# Editing an antibody Fv against a Pseudomonas YebG family protein

A loop glutamate stood out in the site on this target, a YebG family protein from Pseudomonas. The starting antibody Fv held it by backbone and side chain, using both heavy and light chains. Hydrophobic residues followed it along the loop, and nearby helices offered a nonpolar patch and an acidic stretch.

Target sequence: MAVEVLYRSTRDLETIFLDRKLADAHDQMLELAEVVGQVLEKNIPGLNENQAEEIGIFLARHRSIFAAAFKSNVEALAELK

Starting Fv: VH: QVQLKQSDAELVKPGASVKISCKASGYTDDNNLNHWVKQKPEQGLDWIGYIVPAIGLIKYNEKFKDKVTLTADKSSSTASMHLNSLTSEDSAVYFCKRIEYGLTYWGQGTTLTVSS VL: DILMTQSHKFMSTSVGDRVSITCKASQDVKKHLAWYQQKPGRSPKVLIYSASRRATGVPDRFTGSGSGTDFTLTISNVQSEDLTDYFCQQLLSDHRTFGVGTKLELK

Nothing here was measured: the structures were computed, and each change in binding reflects how a prediction model rated that mutant's interface. Numbering is sequential along each chain, and residues named without a heavy-chain or light-chain label belong to the target. Each mutant was compared with its parent, the best design up to that point.

## Heavy-chain Y27N+N31H+I99V

In CDR-H1, heavy-chain Tyr27 lay against target Arg61, while heavy-chain Asn31 hydrogen-bonded to the Ile16 backbone and touched Phe17. In CDR-H3, heavy-chain Ile99 rested on the loop glutamate, Glu14.

Together the edits were predicted to boost binding, and this mutant became the parent. The new asparagine hydrogen-bonded to Arg61, and the valine stayed against Glu14. The histidine kept the main-chain pairing with Ile16 and leaned on Ile16 and Phe17. A ring may suit that hydrophobic stretch, but no edit could be credited alone.

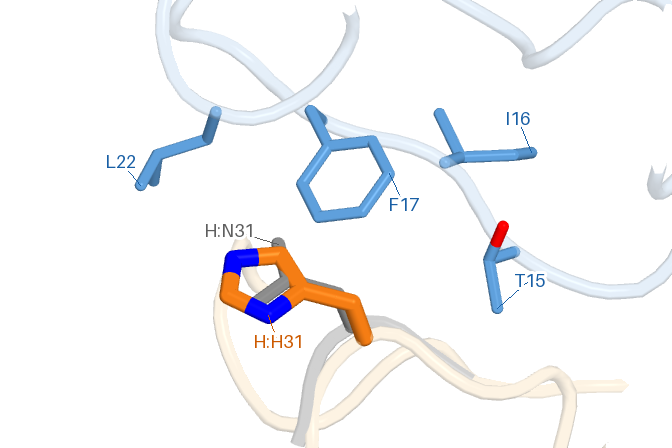
Heavy-chain N31H beside Thr15, Ile16, Phe17 and Leu22, with the old side chain gray, the new one orange and target residues blue. In every panel, a dashed line is a polar contact in that particular model; only those that persist from model to model count as bonds in the text.

## Heavy-chain I55L + light-chain R53Y

Heavy-chain Ile55 in CDR-H2 touched target Ile16 and Leu18, and light-chain Arg53 in CDR-L2 formed salt bridges with Glu49 and Glu53.

Predicted binding diminished, so the parent stayed. Leucine kept the same neighbours, but tyrosine found no stable partner. Elsewhere, hydrogen bonds to Arg61 and the Glu14 backbone disappeared, while heavy-chain Tyr50 gained one to Arg8. Removing a positive charge from the acidic helix was the likelier cost.

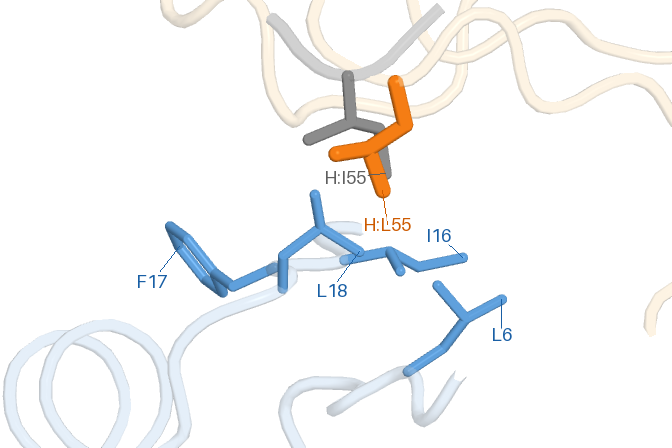
Heavy-chain I55L with target Leu6, Ile16, Phe17 and Leu18.

## Heavy-chain V99I + light-chain H32Y+R53K

Heavy-chain Val99 sat against target Glu14, light-chain His32 in CDR-L1 against Leu13, and light-chain Arg53 by Glu49 and Glu53.

The combination was predicted to diminish binding and was dropped. Isoleucine and tyrosine preserved the old contacts, whereas lysine disengaged, and heavy-chain Asn27 let go of Arg61. Lysine may span neighbouring carboxylates less easily than arginine's broad guanidinium, though its share of the loss was uncertain.

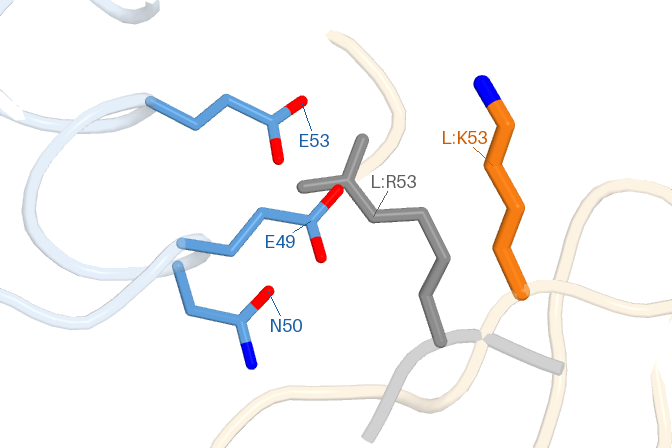
Light-chain R53K with target Glu49, Asn50 and Glu53.

## Heavy-chain L33Y+Y101L + light-chain R96Q

Heavy-chain Leu33 paired with the target's Glu14 backbone and lay along Glu14, Thr15 and Ile16. Heavy-chain Tyr101 nestled among His26, Met29, Leu30, Ile57 and Arg61, hydrogen-bonding to the last. Light-chain Arg96 in CDR-L3, though near the like-charged Arg8, made a salt bridge with Glu14 and bonded to the Leu13 backbone.

Modelled binding diminished sharply, and the parent was retained. The new tyrosine kept the backbone pairing, but leucine reached only Asp12, Leu30 and Ile57, and glutamine merely grazed Glu14. Light-chain Asp94 also lost its salt bridge to Arg8. Poorer coverage of the helices probably compounded the missing charge pairs.

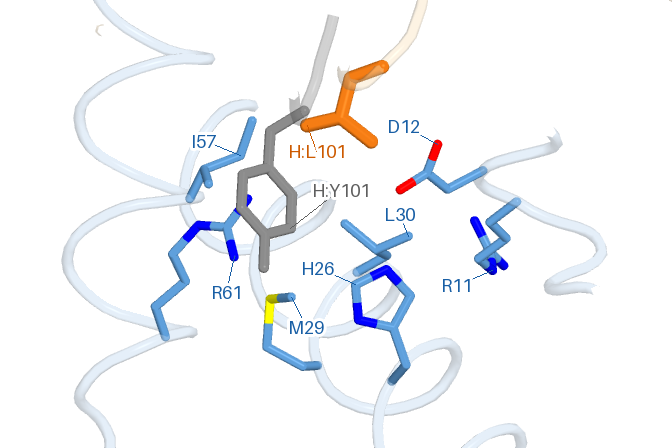
Heavy-chain Y101L with target Asp12, His26, Met29, Leu30, Ile57 and Arg61.

## Light-chain A55S+D94S

Light-chain Ala55 in CDR-L2 only brushed target Asn50, while light-chain Asp94 in CDR-L3 paired with Arg8.

These edits were expected to diminish binding and were not kept. The serine replacing alanine remained marginal, and the other made no lasting contact. The lost salt bridge was the simplest explanation, since a hydroxyl cannot balance the charge on Arg8.

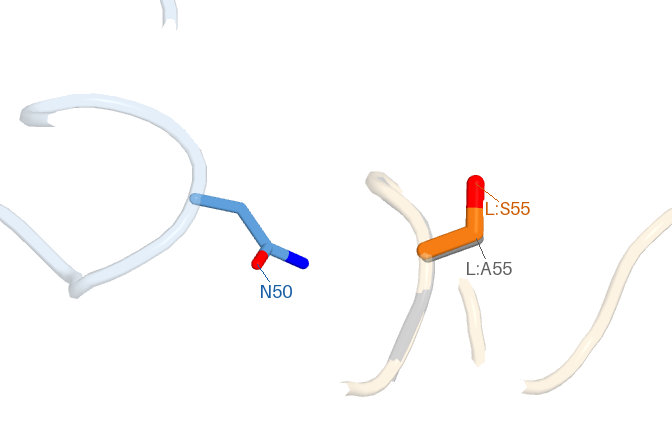
Light-chain A55S with target Asn50.

## Heavy-chain N32Y

Heavy-chain Asn32 in CDR-H1 hydrogen-bonded to the backbone of target Glu14.

Tyrosine left predicted binding about level, and the parent stood. It hydrogen-bonded to Asp12 and spread over Asp12, Glu14, Thr15 and His26, while Ile16 exchanged contact with heavy-chain His31 for heavy-chain Val52. The added surface may simply have offset the lost bond to the backbone.

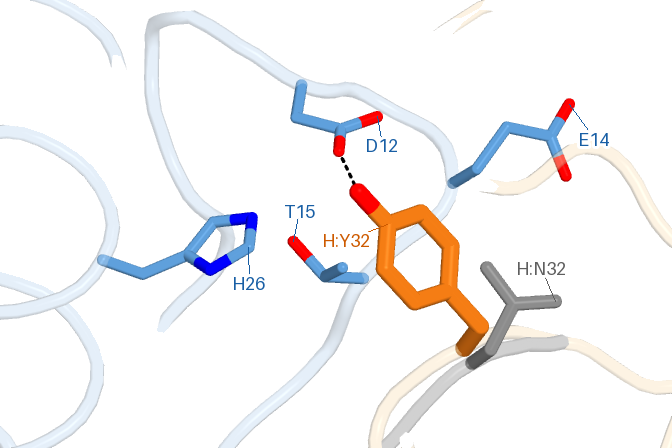
Heavy-chain N32Y with target Asp12, Glu14, Thr15 and His26.

## Heavy-chain L33I

Heavy-chain Leu33 ran alongside target Glu14, Thr15 and Ile16, its main chain bonded to that of Glu14.

The isomer was predicted to diminish binding, so leucine stayed. The backbone bond survived, but contact with Thr15 went, as did the bond from heavy-chain Asn27 to Arg61. Branching closer to the backbone may fit poorly here, although these small contact changes did not establish a cause.

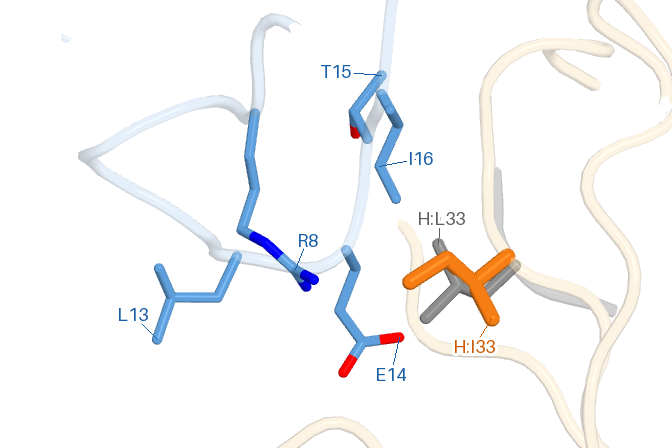
Heavy-chain L33I with target Arg8, Leu13, Glu14, Thr15 and Ile16.

## Light-chain R53K+R96Y

Both arginines faced target acids: light-chain Arg53 met Glu49 and Glu53, and light-chain Arg96 met Glu14 as well as the Leu13 backbone.

Replacing them diminished computed binding, and the mutant was set aside. Lysine had no consistent partner, tyrosine only skimmed Arg8 and Glu14, and heavy-chain Asn32 lost its bond to Glu14. Weaker charge pairing probably explained the result, without showing which edit mattered more.

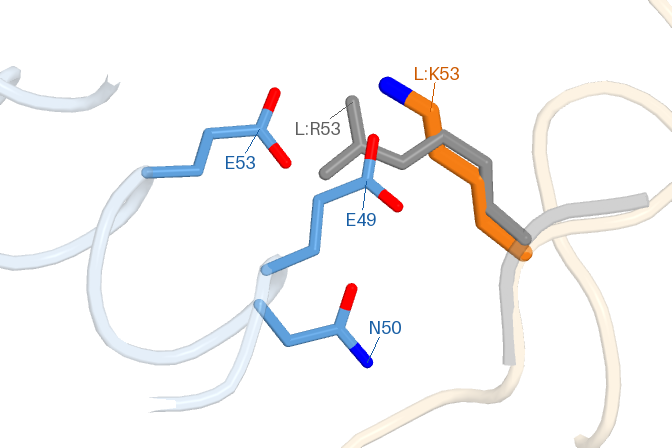
Light-chain R53K near target Glu49, Asn50 and Glu53.

## Heavy-chain H31V

Heavy-chain His31 paired backbone to backbone with target Ile16 and rested on Ile16 and Phe17.

This single edit was predicted to diminish binding greatly, and histidine was retained. The complex could not be modelled with confidence, leaving no contacts to interpret. Conceivably the short, branched valine disturbed the pairing between the loops, which both asparagine and histidine had allowed.

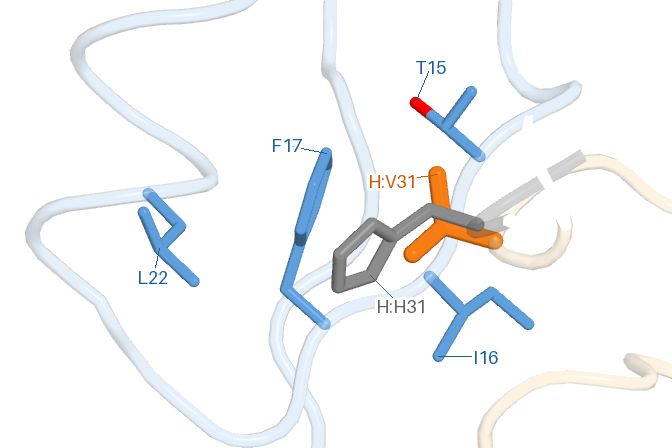
Heavy-chain H31V with target Thr15, Ile16, Phe17 and Leu22.

## Heavy-chain Y101F

Heavy-chain Tyr101 covered the target's helical patch and hydrogen-bonded to Arg61.

Removing its hydroxyl made little difference to predicted binding, so the parent was unchanged. Phenylalanine gave up that bond and the His26 contact but still met Met29, Leu30, Ile57 and Arg61. The aromatic ring apparently did most of the work.

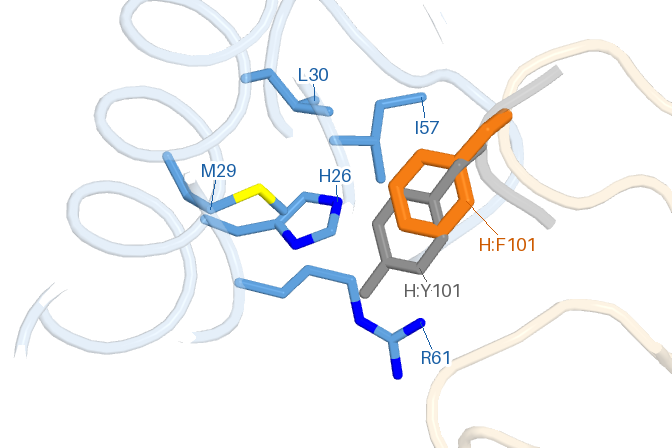
Heavy-chain Y101F with target His26, Met29, Leu30, Ile57 and Arg61.

## Heavy-chain G102F

Heavy-chain Gly102 in CDR-H3 had no persistent contact with the target.

Phenylalanine here was predicted to boost binding, making this the new parent. Its ring settled against Leu30 and Ile57, probably burying nonpolar surface that glycine had left open. The gain came even though heavy-chain Asn27 lost its bond to Arg61, suggesting that bond was dispensable.

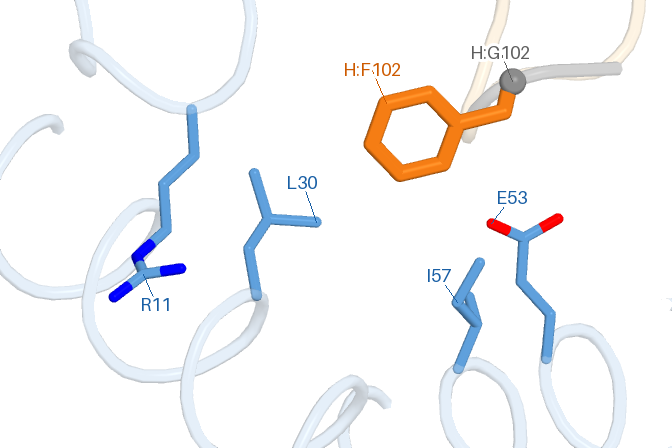
Heavy-chain G102F with target Arg11, Leu30, Glu53 and Ile57.

## Heavy-chain N32T + light-chain R53K

Heavy-chain Asn32 held the target's Glu14 backbone, and light-chain Arg53 bridged Glu49 and Glu53.

Computed binding held roughly steady, and neither edit was adopted. Threonine made only glancing contact with Glu14 and Thr15. This time lysine kept a salt bridge to Glu53, against which the framework residue light-chain Tyr49 also settled. Lysine thus seemed tolerable when it stayed engaged with the acidic helix.

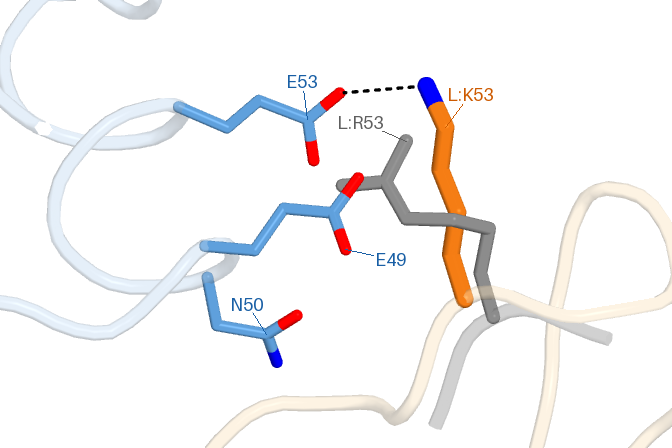
Light-chain R53K beside target Glu49, Asn50 and Glu53.

## Heavy-chain H31Y + light-chain R96P

Heavy-chain His31 lay on target Ile16 and Phe17, while light-chain Arg96 engaged Leu13 and Glu14.

The prediction was for diminished binding, so the parent remained. Tyrosine preserved the backbone pairing and touched Phe17 and Leu22, but proline was out of contact. Suspicion fell on losing the arginine, as in the glutamine and tyrosine mutants at that position, though none had changed it alone.

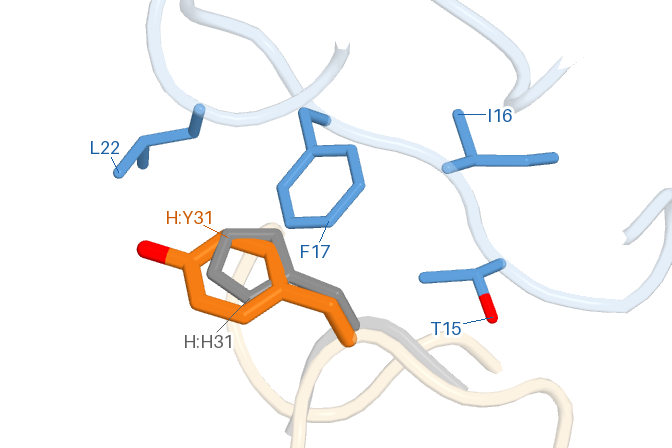
Heavy-chain H31Y with target Thr15, Ile16, Phe17 and Leu22.

## Light-chain S52T

Light-chain Ser52 in CDR-L2 had no regular partner on the target.

Threonine was predicted to leave binding essentially unchanged and was not carried forward. It too stayed clear of the target, so its extra methyl presumably had nothing to act on.

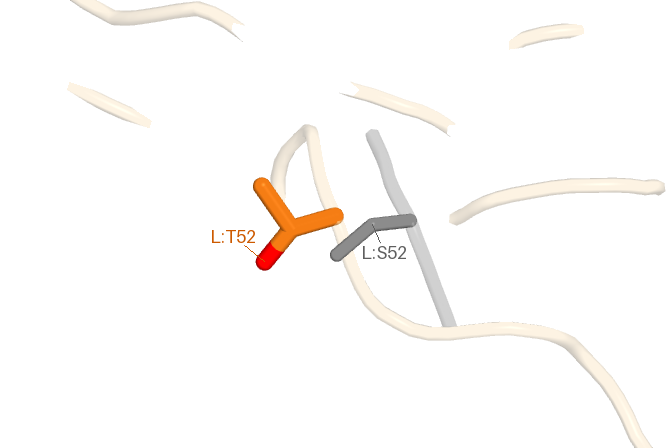
Light-chain S52T, with no target residue near enough to draw.

## Heavy-chain L57Y+L103R

Heavy-chain Leu57 in CDR-H2 touched target Leu6 and Ile16, while heavy-chain Leu103 in CDR-H3 just reached Glu54.

The pair boosted predicted binding, and the mutant became the parent. Tyrosine kept the same partners, while arginine formed salt bridges with Glu53 and Glu54 and bonded to the Asn50 backbone. Heavy-chain Val52 gained contact with Ile16, and heavy-chain Phe102 with Asp12 and Glu53, while light-chain Thr56 lost its bond to Glu54. Placing a cation among acids was the plausible driver, although the edits were not separated.

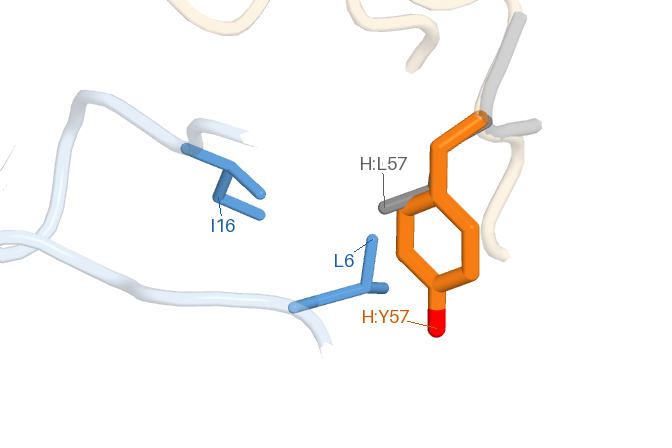
Heavy-chain L57Y with target Leu6 and Ile16.

## Light-chain A55G

Light-chain Ala55 sat at the fringe of the interface, scarcely reaching target Asn50.

No appreciable change in binding was predicted, and alanine stayed. Glycine made the same faint contact, implying that the methyl contributed little.

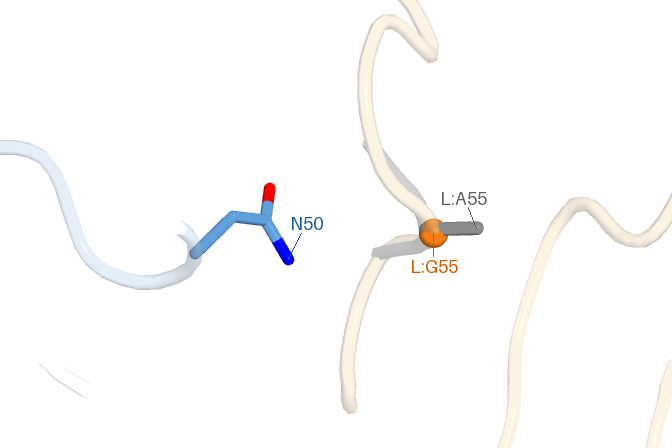
Light-chain A55G with target Asn50.

## Heavy-chain D29Y+N32V

In CDR-H1, heavy-chain Asp29 made no sustained contact, while heavy-chain Asn32 bonded to the target's Glu14 backbone and touched Thr15.

Modelled binding was much the same, so the parent was kept. Tyrosine reached Thr15, Phe17 and His26, and further contacts appeared elsewhere, but valine lost the hydrogen bond and hardly met the loop. Gains and losses may have cancelled.

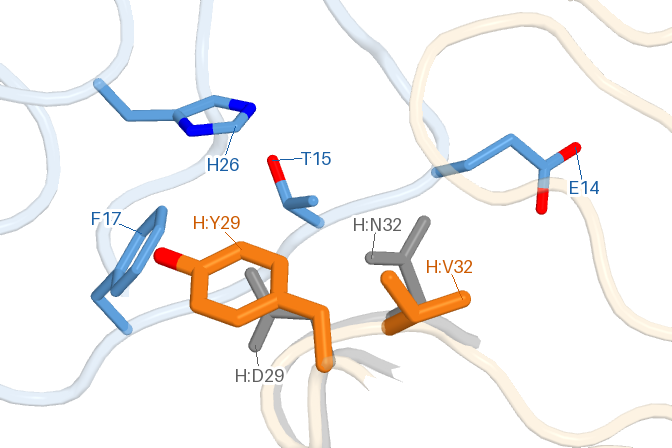
Heavy-chain D29Y+N32V with target Glu14, Thr15, Phe17 and His26.

## Heavy-chain Y27N+N31H+L57Y+I99V+G102F+L103R

The best design overall carried these heavy-chain edits with the original light chain. Together they were predicted to boost binding greatly over the start, with moderate confidence in the modelled interface.

Final Fv: VH: QVQLKQSDAELVKPGASVKISCKASGNTDDHNLNHWVKQKPEQGLDWIGYIVPAIGYIKYNEKFKDKVTLTADKSSSTASMHLNSLTSEDSAVYFCKRVEYFRTYWGQGTTLTVSS VL: DILMTQSHKFMSTSVGDRVSITCKASQDVKKHLAWYQQKPGRSPKVLIYSASRRATGVPDRFTGSGSGTDFTLTISNVQSEDLTDYFCQQLLSDHRTFGVGTKLELK

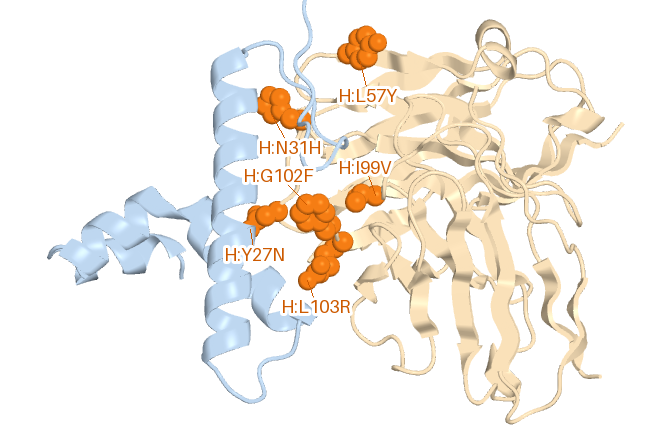
The whole final complex, with the target pale blue, the binder pale orange and side chains that differ from the start as orange spheres.

Along the target loop, the predictions favored backbone pairing of heavy-chain His31 with Ile16 and heavy-chain Leu33 with Glu14. Heavy-chain His35 and light-chain Arg96 supplied polar partners for Glu14, light-chain Asp94 balanced Arg8, and nonpolar or aromatic CDR-H2 side chains covered Leu6, Ile16 and Leu18.

On the helices, they favored aromatic rings at heavy-chain positions 101 and 102, over the patch around Met29, Leu30 and Ile57. The acidic stretch of Glu49, Glu53 and Glu54 was best served by designs with positive charges at light-chain position 53 and heavy-chain position 103.

Heavy-chain position 32 and light-chain positions 52 and 55 tolerated changes without predicted benefit. The predictions argued against beta-branched residues at heavy-chain positions 31 and 33 and, on evidence from combined edits only, against removing the charges at light-chain positions 53, 94 and 96.